Designing a helical minibinder against a YokE-like PH domain protein

The site on this YokE-like PH domain-containing protein from Leifsonia is mostly loop, with exposed hydrophobic side chains set among charged ones. A binder has to cover the greasy patches without stranding the neighbouring charges or backbone groups away from water. All structures and binding outcomes here are computed, and none has been tested experimentally.

Target sequence: MGDRDLNAVLAEIDGQLSSPAWTRIRNDDRAEWLGHFVGGIALAVGLRPIEHLDSGVRIDDGGIFSAKVVVFTDRTIVFADAAGASINPYDVKTLVVARPRHGLSQLTISDANSTNRRDVFDRWPGDFTVTAEWSYGAKVTFPLSPIESDDHRLRFTRLYASLIEALGE

Starting binder, 81 residues: HFSWAQAQVIRLLLAKLLNKLRDDPEGRAEARRRIAEAMEGGTFEEVLEVFGELFAAANGLPVEEVKPMVREKARRYLALM

The two are predicted to dock like this:
């Protein structure tokens, strides 16, 4: 509690951006924007403990790059976005916004597995998604990237449970 | 030679298959061997065909029903890359 400083927050955030996509970006000399992006997220989180973090990177068919990080603290949600014409642009645009934790108004559950034996990939509930909407207009679909490990599934499950408990508050 | 996105899809599909086979060490070893072999000499589509066979066997389902499901799952994964 009293030992936390912004450098520790920065390291925690940076350490959680560990998927192969984030590693690829981190290893590209031209991706100088990443340091500024993560630094901005750390400033928006401040010294509040991180309760949940999810992230994702996408490249569409046209090569358009986007990345998103969403961080939950006890009182705020940080919504961070980056976009550019390619994964390795000198000119990636970023936006980091902090908003209140309260105000969750709707959850939409999609793609839950059948509980039947026909699901060839996963046990129920499988790779379901949750689209959360807040009264201030933010809307995000979690998980922001495919579940890759048991640890990632656990983190998503905790986030999902937190969202369910928050609904209506 | 696979693109970065294709390599990630293969990794994700293998993780799901191995989890499906969590109680079958011999099946897990066979799955790893067959996917590695397909990757050495095959195209991405040929690797997906082998996943179809392996997922079908793991679930006791006809291969022809499972192959389209694997292709669709791969397509969804690529869309998230």
């Amino acid at each position: 509690m009293g030992d936390r400083d912004l450098n520790a927050v920065l390291a925690e955030i940076d350490g959680q951006l560990s998927s192969p996509a984030w590693t690829r970006i981190r290893n590209d000399d031209r991706a100088e924007w990443l340091g500024h992006f993560v630094g901005g997220i750390a400033l928006a989180v401040g010294l509040r403990p991180i309760e949940h973090l999810d992230s994702g990177v996408r490249i569409d068919d046209g090569g358009i790059f986007s990345a998103k990080v969403v961080v939950f603290t006890d009182r705020t949600i940080v919504f961070a976005d980056a976009a550019g014409a390619s994964i390795n642009p000198y000119d990636v645009k970023t936006l980091v916004v902090a908003r209140p934790r309260h105000g969750l108004s709707q959850l939409t559950i999609s793609d839950a597995n059948s509980t039947n034996r026909r699901d060839v990939f996963d046990r129920w509930p499988g790779d379901f998604t949750v689209t959360a909407e807040w009264s201030y207009g933010a809307k995000v679909t979690f998980p922001l990237s495919p579940i890759e490990s048991d640890d990632h599934r656990l983190r998503f499950t905790r986030l999902y449970a937190s969202l369910i408990e928050a609904l209506g508050e | 030679h696979f693109s970065w996105a294709q390599a990630q899809v293969i990794r994700l599909l293998l993780a799901k298959l191995l989890n499906k086979l969590r109680d079958d060490p011999e099946g897990r070893a066979e799955a790893r061997r067959r996917i590695a072999e397909a990757m050495e000499g095959g195209t991405f589509e040929e690797v997906l065909e082998v996943f179809g066979e392996l997922f079908a066997a793991a679930n006791g389902l006809p291969v022809e029903e499972v192959k389209p499901m694997v292709r669709e799952k791969a397509r969804r994964y690529l869309a998230l890359m």

At the start, the binder's F55, M69, V70 and K73 gather around the target's V120 and F121, while binder L12, Y77 and L80 meet target P146. Binder R11, K16, K73 and R76 pair with acidic residues on the target. Mutations are always in the binder, and each trial is made from, and compared with, the best design so far, the baseline.

Trial 1. Under K16I, R22Q and R76N, predicted affinity falls steeply, and no reliable pose emerges. K16 in helix 1 had salt bridges to target D122 and D127, and R76 in helix 4 had one to D111; loop residue R22 merely sat near the like-charged R123. Stripping cations from an acidic surface is a plausible cause, though the three mutations cannot be separated.

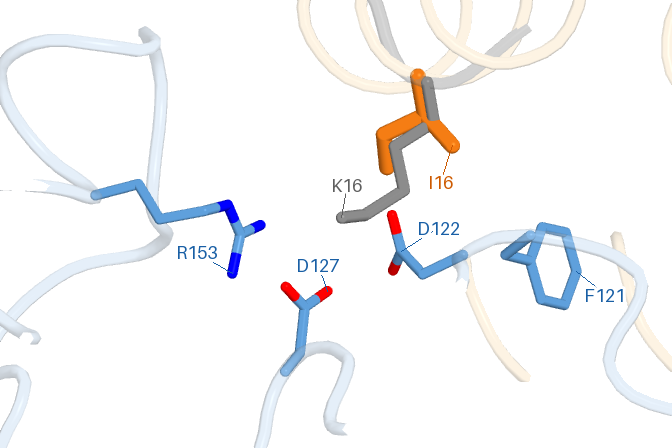
K16I on the earlier design's pose, near target F121, D122, D127 and R153, with the old side chain gray, the new one orange and target residues blue. The close-ups each come from a single predicted structure, whose polar contacts are dashed; the discussion ignores those that don't recur across predictions.

Trial 2. The L12M substitution reduces predicted affinity for the target. Leucine in helix 1 lies against both target P146 and E148, whereas methionine keeps only P146. Binder A15 picks up E148, but the K73 and R76 salt bridges disappear. A flexible, unbranched chain may seat this helix less well.

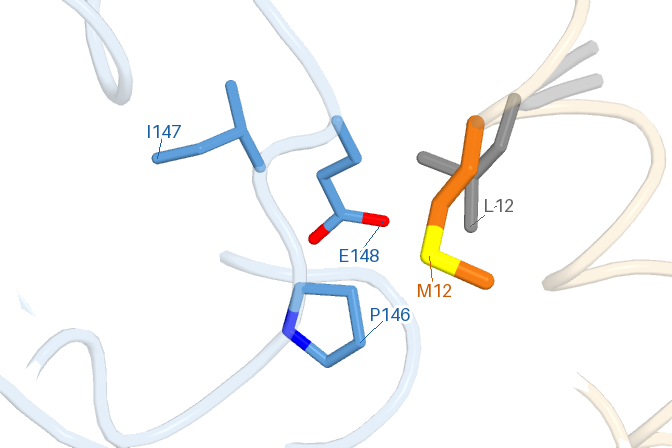
L12M beside target P146, I147 and E148.

Trial 3. F55S, L80R and M81N yield a binder expected to grip less firmly than the baseline. In helix 3, F55 covered target V120 and F121; serine only grazes F121. R80 leaves target P146 for T129, and the terminal N81 lacks the backbone hydrogen bond to target I59. Despite new contacts elsewhere, losing hydrophobic cover on both patches probably costs the design.

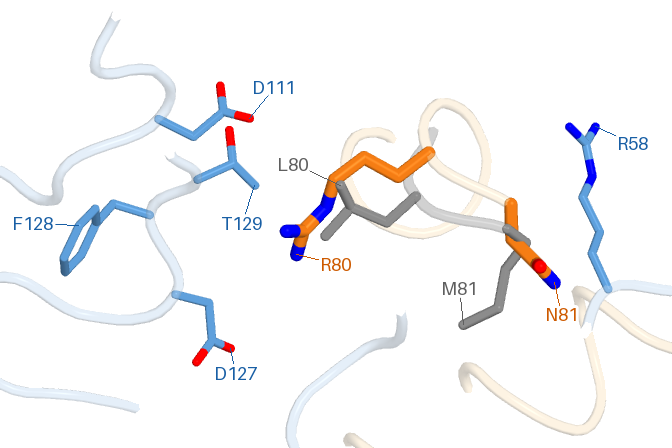
L80R and M81N, with the old binder laid onto the new pose, near target R58, D111, D127, F128 and T129.

Trial 4. With L12M, K73F and L80E, the modelled binder appears to bind far less tightly and has no dependable pose. Beyond the methionine already tried, K73F removes a helix 4 residue that both leans on target F121 and pairs with D127, while L80E puts a charge where leucine met P146. Either could deepen the loss.

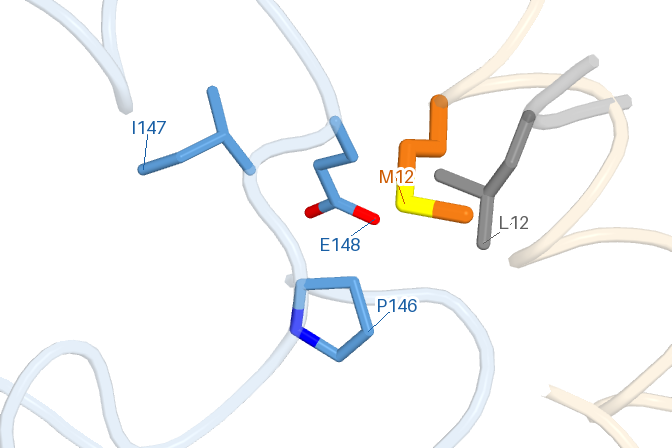
L12M with target P146, I147 and E148.

Trial 5. Under L12F, predicted affinity moves upward. Phenylalanine touches the same target residues as leucine, P146 and E148, presumably with a broader, stiffer face. Along helix 1, A15 gains target E148, N19 reaches R153, and K20 adds a hydrogen bond to the D122 backbone, although K73 loses its D127 salt bridge. L12F joins the baseline.

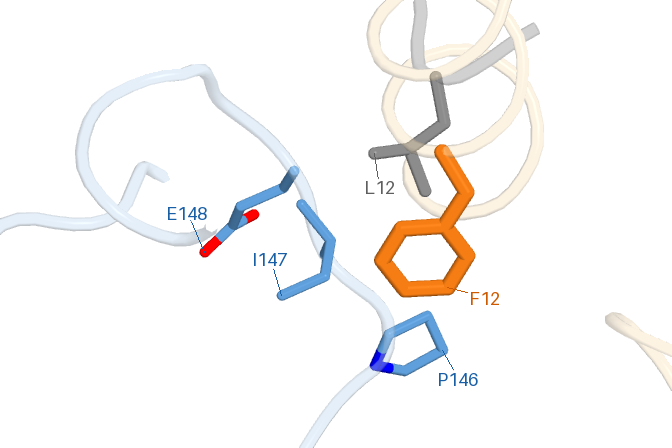
L12F against target P146, I147 and E148.

Trial 6. The N59H substitution sharply reduces predicted affinity. Like asparagine, histidine at this helix 3 position rests on target V120 and hydrogen-bonds to its backbone, so local contacts do not explain the drop. The pose shifts, however, and binder W4, N19 and K20 lose contacts with target A21, R153 and D119, respectively. The ring may fit only by displacing the binder.

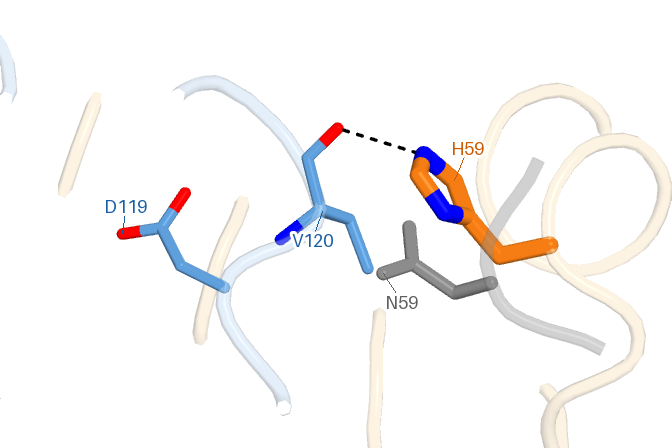
N59H next to target D119 and V120.

Trial 7. V70Y yields a binder predicted to grip far less firmly, with no credible pose. Valine in helix 4 sits directly against target F121. The likely trouble is space, since tyrosine is much larger and also brings a hydroxyl into a hydrophobic cluster.

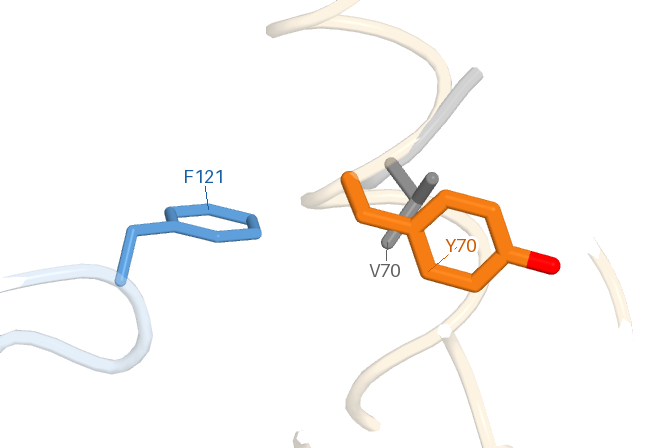
V70Y alongside target F121.

Trial 8. With R11I, A15S and N19Y, computed binding is much weaker and the pose is uncertain. All three lie in helix 1, where R11 touched target P20 and paired with E148, A15 met E148, and N19 met R153. The lost salt bridge is a natural suspect, but this trial does not isolate it.

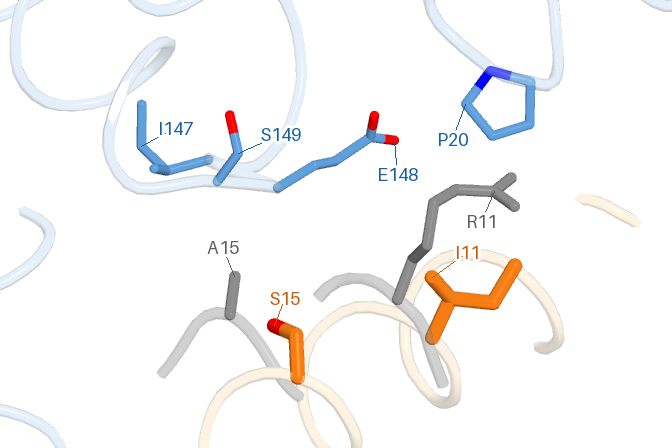
R11I and A15S near target P20, I147, E148 and S149.

Trial 9. Under F12Q, K16M and V70R, predicted affinity drops heavily, leaving no trustworthy pose. Polar side chains replace the hydrophobic ones facing target P146 and F121, and methionine cannot make K16's salt bridges to D122 and D127. Each looks chemically mismatched, but their shares are unknown.

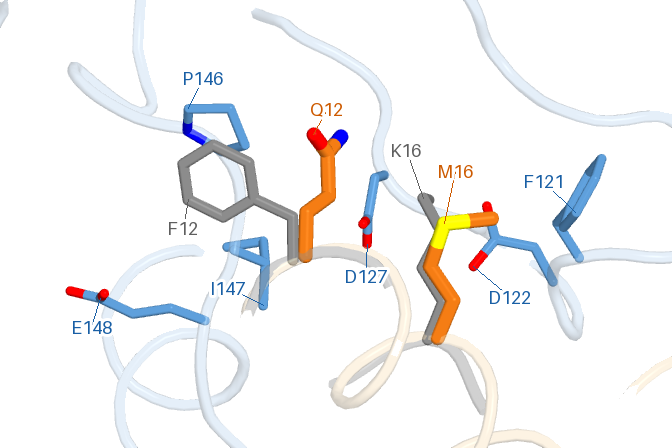
K16M and F12Q on the earlier design's pose, with target F121, D122, D127, P146, I147 and E148.

Trial 10. The F12L, N19H and K73Y substitutions together reduce predicted affinity. Each new side chain keeps its predecessor's target partners: P146 and E148 for position 12, R153 for 19, and F121 for 73. Binder K20 loses its bond to the D122 backbone while other contacts form. Undoing L12F could account for the decline, though the other two mutations may contribute.

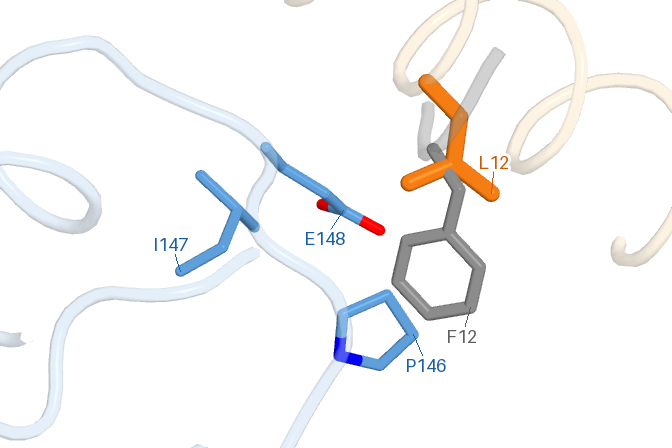
F12L beside target P146, I147 and E148.

Trial 11. Y77F yields a binder expected to grip about as firmly as the baseline. Without its hydroxyl, this helix 4 ring keeps target P146 and adds E148. The pose shifts: binder L13 reaches target F121 and E65 pairs with R118, while F12 leaves P146 and A15 leaves E148. Gains and losses seem to cancel, and the mutation is not kept.

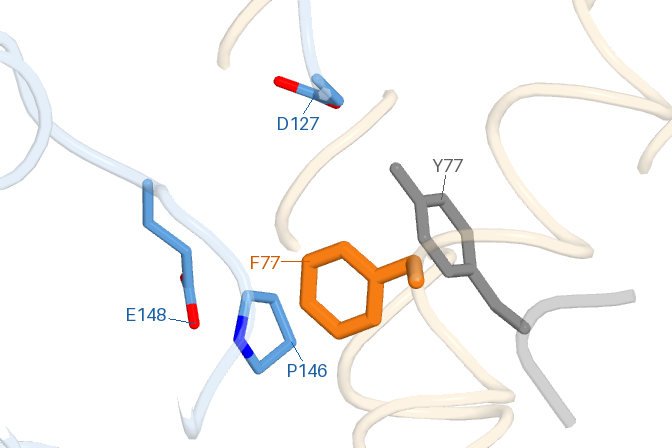
Y77F near target D127, P146 and E148.

Trial 12. With R11L, the binder appears in the prediction to bind far less tightly, and cannot be placed reliably. Leucine might replace arginine's contact with target P20, but not its salt bridge to E148. This single mutation suggests that the charge pair matters, and it fits the result of trial 8.

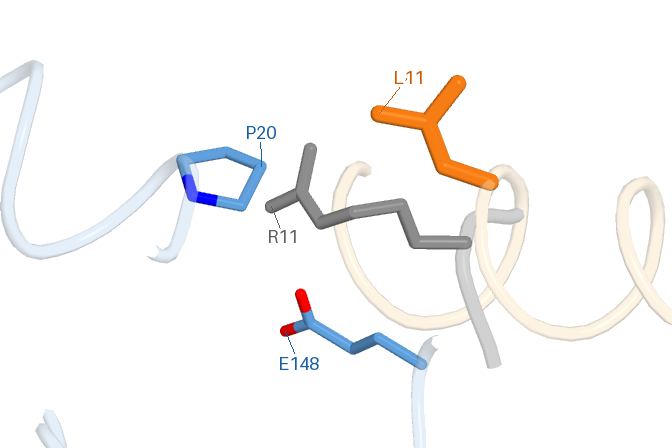
R11L with target P20 and E148.

Trial 13. Under K20R, computed affinity rises. Lysine in helix 1 hydrogen-bonds to the backbone of target D119 and D122. Arginine keeps these bonds and adds V120, along with a backbone hydrogen bond to R123. Its guanidinium group can donate in several directions, which probably suits the loop's exposed carbonyls. K20R is carried forward.

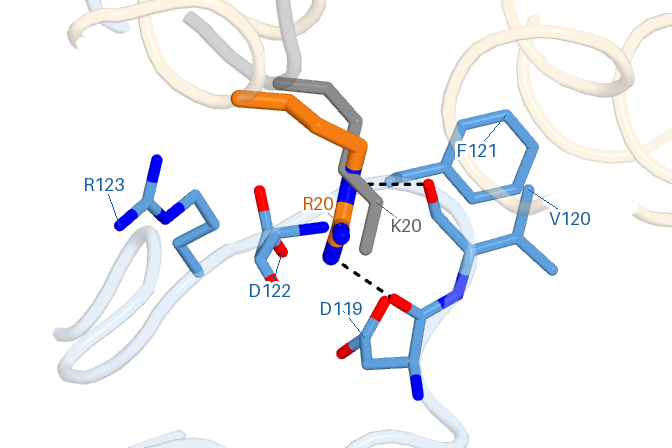
K20R along target D119, V120, F121, D122 and R123.

Trial 14. The Q8W, N59W and M81D substitutions greatly reduce predicted affinity, and no convincing pose remains. Q8 and M81 hardly touch the target in the baseline, whereas N59 bonds to the backbone of target V120. Crowding by W59 would agree with the histidine result, but the other mutations are not cleared.

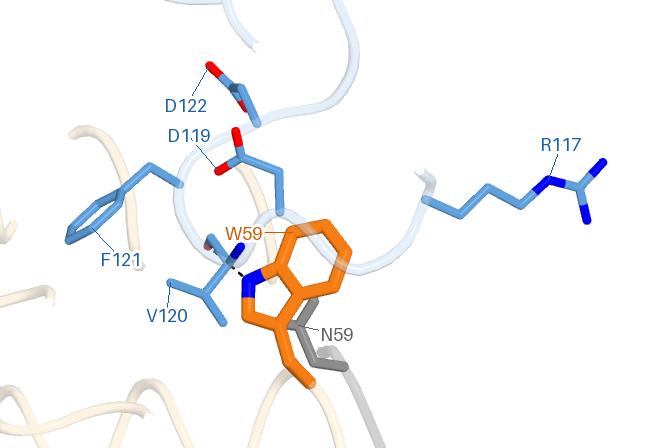
N59W near target R117, D119, V120, F121 and D122.

Trial 15. F12L yields a binder predicted to grip much less firmly. Leucine still meets target P146 and E148, yet binder A15 loses its hydrogen bond to R153, and R20 loses those to D119 and D122 and sits near the like-charged R123. I infer that phenylalanine helps position helix 1 so that these more distant bonds can form.

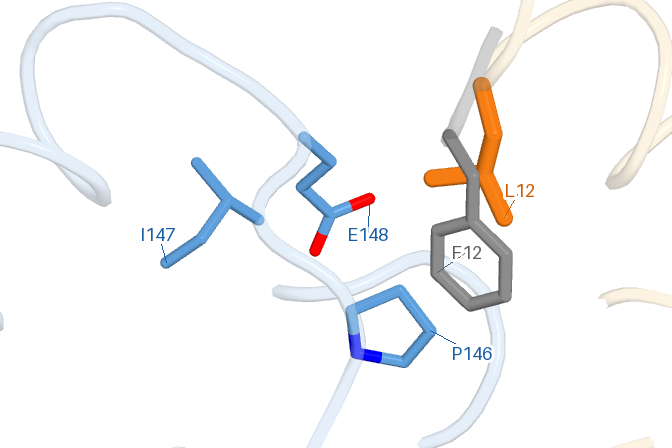
F12L against target P146, I147 and E148.

Trial 16. With A15E, M69Q and Y77F, the modelled binder appears to bind more tightly. In helix 4, M69 lay on target V120 and F121; glutamine lies on R117 and V120 and hydrogen-bonds to the R118 and V120 backbone. F77 again adds E148, while E15 gives up alanine's contacts with I147, E148 and R153. The pose shifts, bringing binder L13 and F51 onto F121 and L61 onto R118, as F12 leaves P146 and K16 loses D122. Since Y77F was neutral alone on an earlier baseline, the glutamine's bonds are an attractive explanation, though an unproven one. All three mutations are kept.

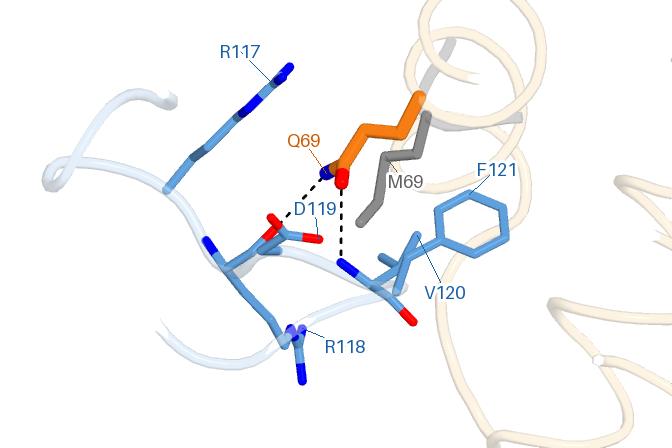
M69Q, with the old binder laid onto the new pose, along target R117, R118, D119, V120 and F121.

Trial 17. Under R76K, predicted affinity barely moves. Both side chains lie against target D111 and D127, hydrogen-bond to their backbone, and bond to N113. A long cationic donor seems sufficient here, and the baseline retains arginine.

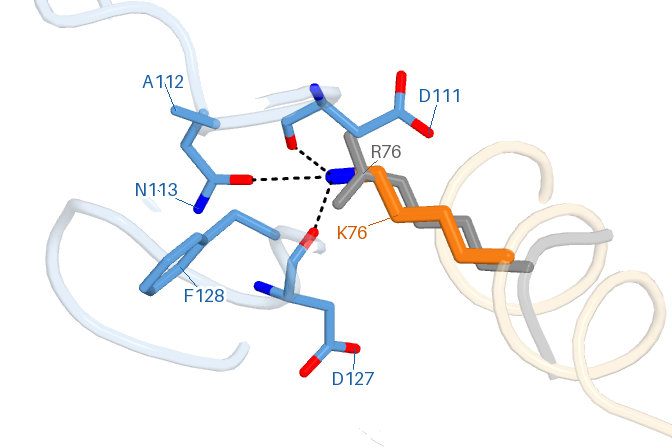
R76K among target D111, A112, N113, D127 and F128.

The best design is that of trial 16, carrying L12F, A15E, K20R, M69Q and Y77F. Its interface is modelled with confidence, and its predicted binding is far better than that of the starting design.

Final binder: HFSWAQAQVIRFLLEKLLNRLRDDPEGRAEARRRIAEAMEGGTFEEVLEVFGELFAAANGLPVEEVKPQVREKARRFLALM

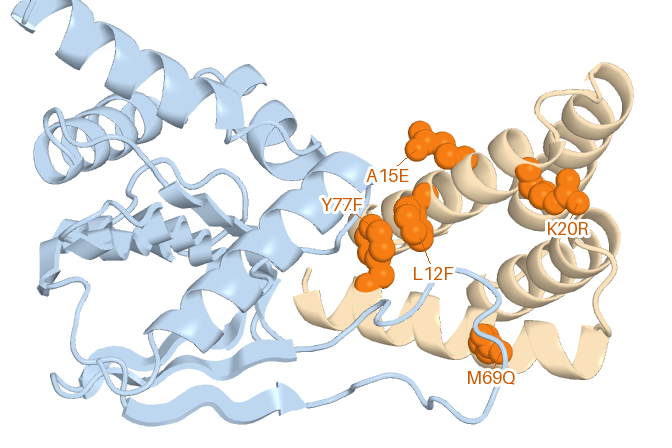
The whole final complex, with the target pale blue, the binder pale orange and the side chains that differ from the start as orange spheres.

For this target, the predictions favor hydrophobic cover over two patches. Target V120 and F121 are enclosed by binder L13, F51, F55, L61 and a compact V70. The stretch from P146 to E148 takes F12, F77, L80 and M81, with phenylalanine preferred to leucine or methionine at 12. Binder W4 covers target P20, A21 and R24 nearby.

Around these patches, the predictions favor matched charges and backbone hydrogen bonds: binder R11 for target E148, K73 for D122 and D127, E65 for R118, arginine or lysine at 76 for D111 and D127, and probably glutamine at 69 for the R118 and V120 backbone. Arginine is preferred to lysine at 20, although its loop bonds are not evident in the final pose. The models argue against removing the charge at 11, placing rings at 59 or 70 and, less certainly, making the hydrophobic contacts at 55 and 80 polar.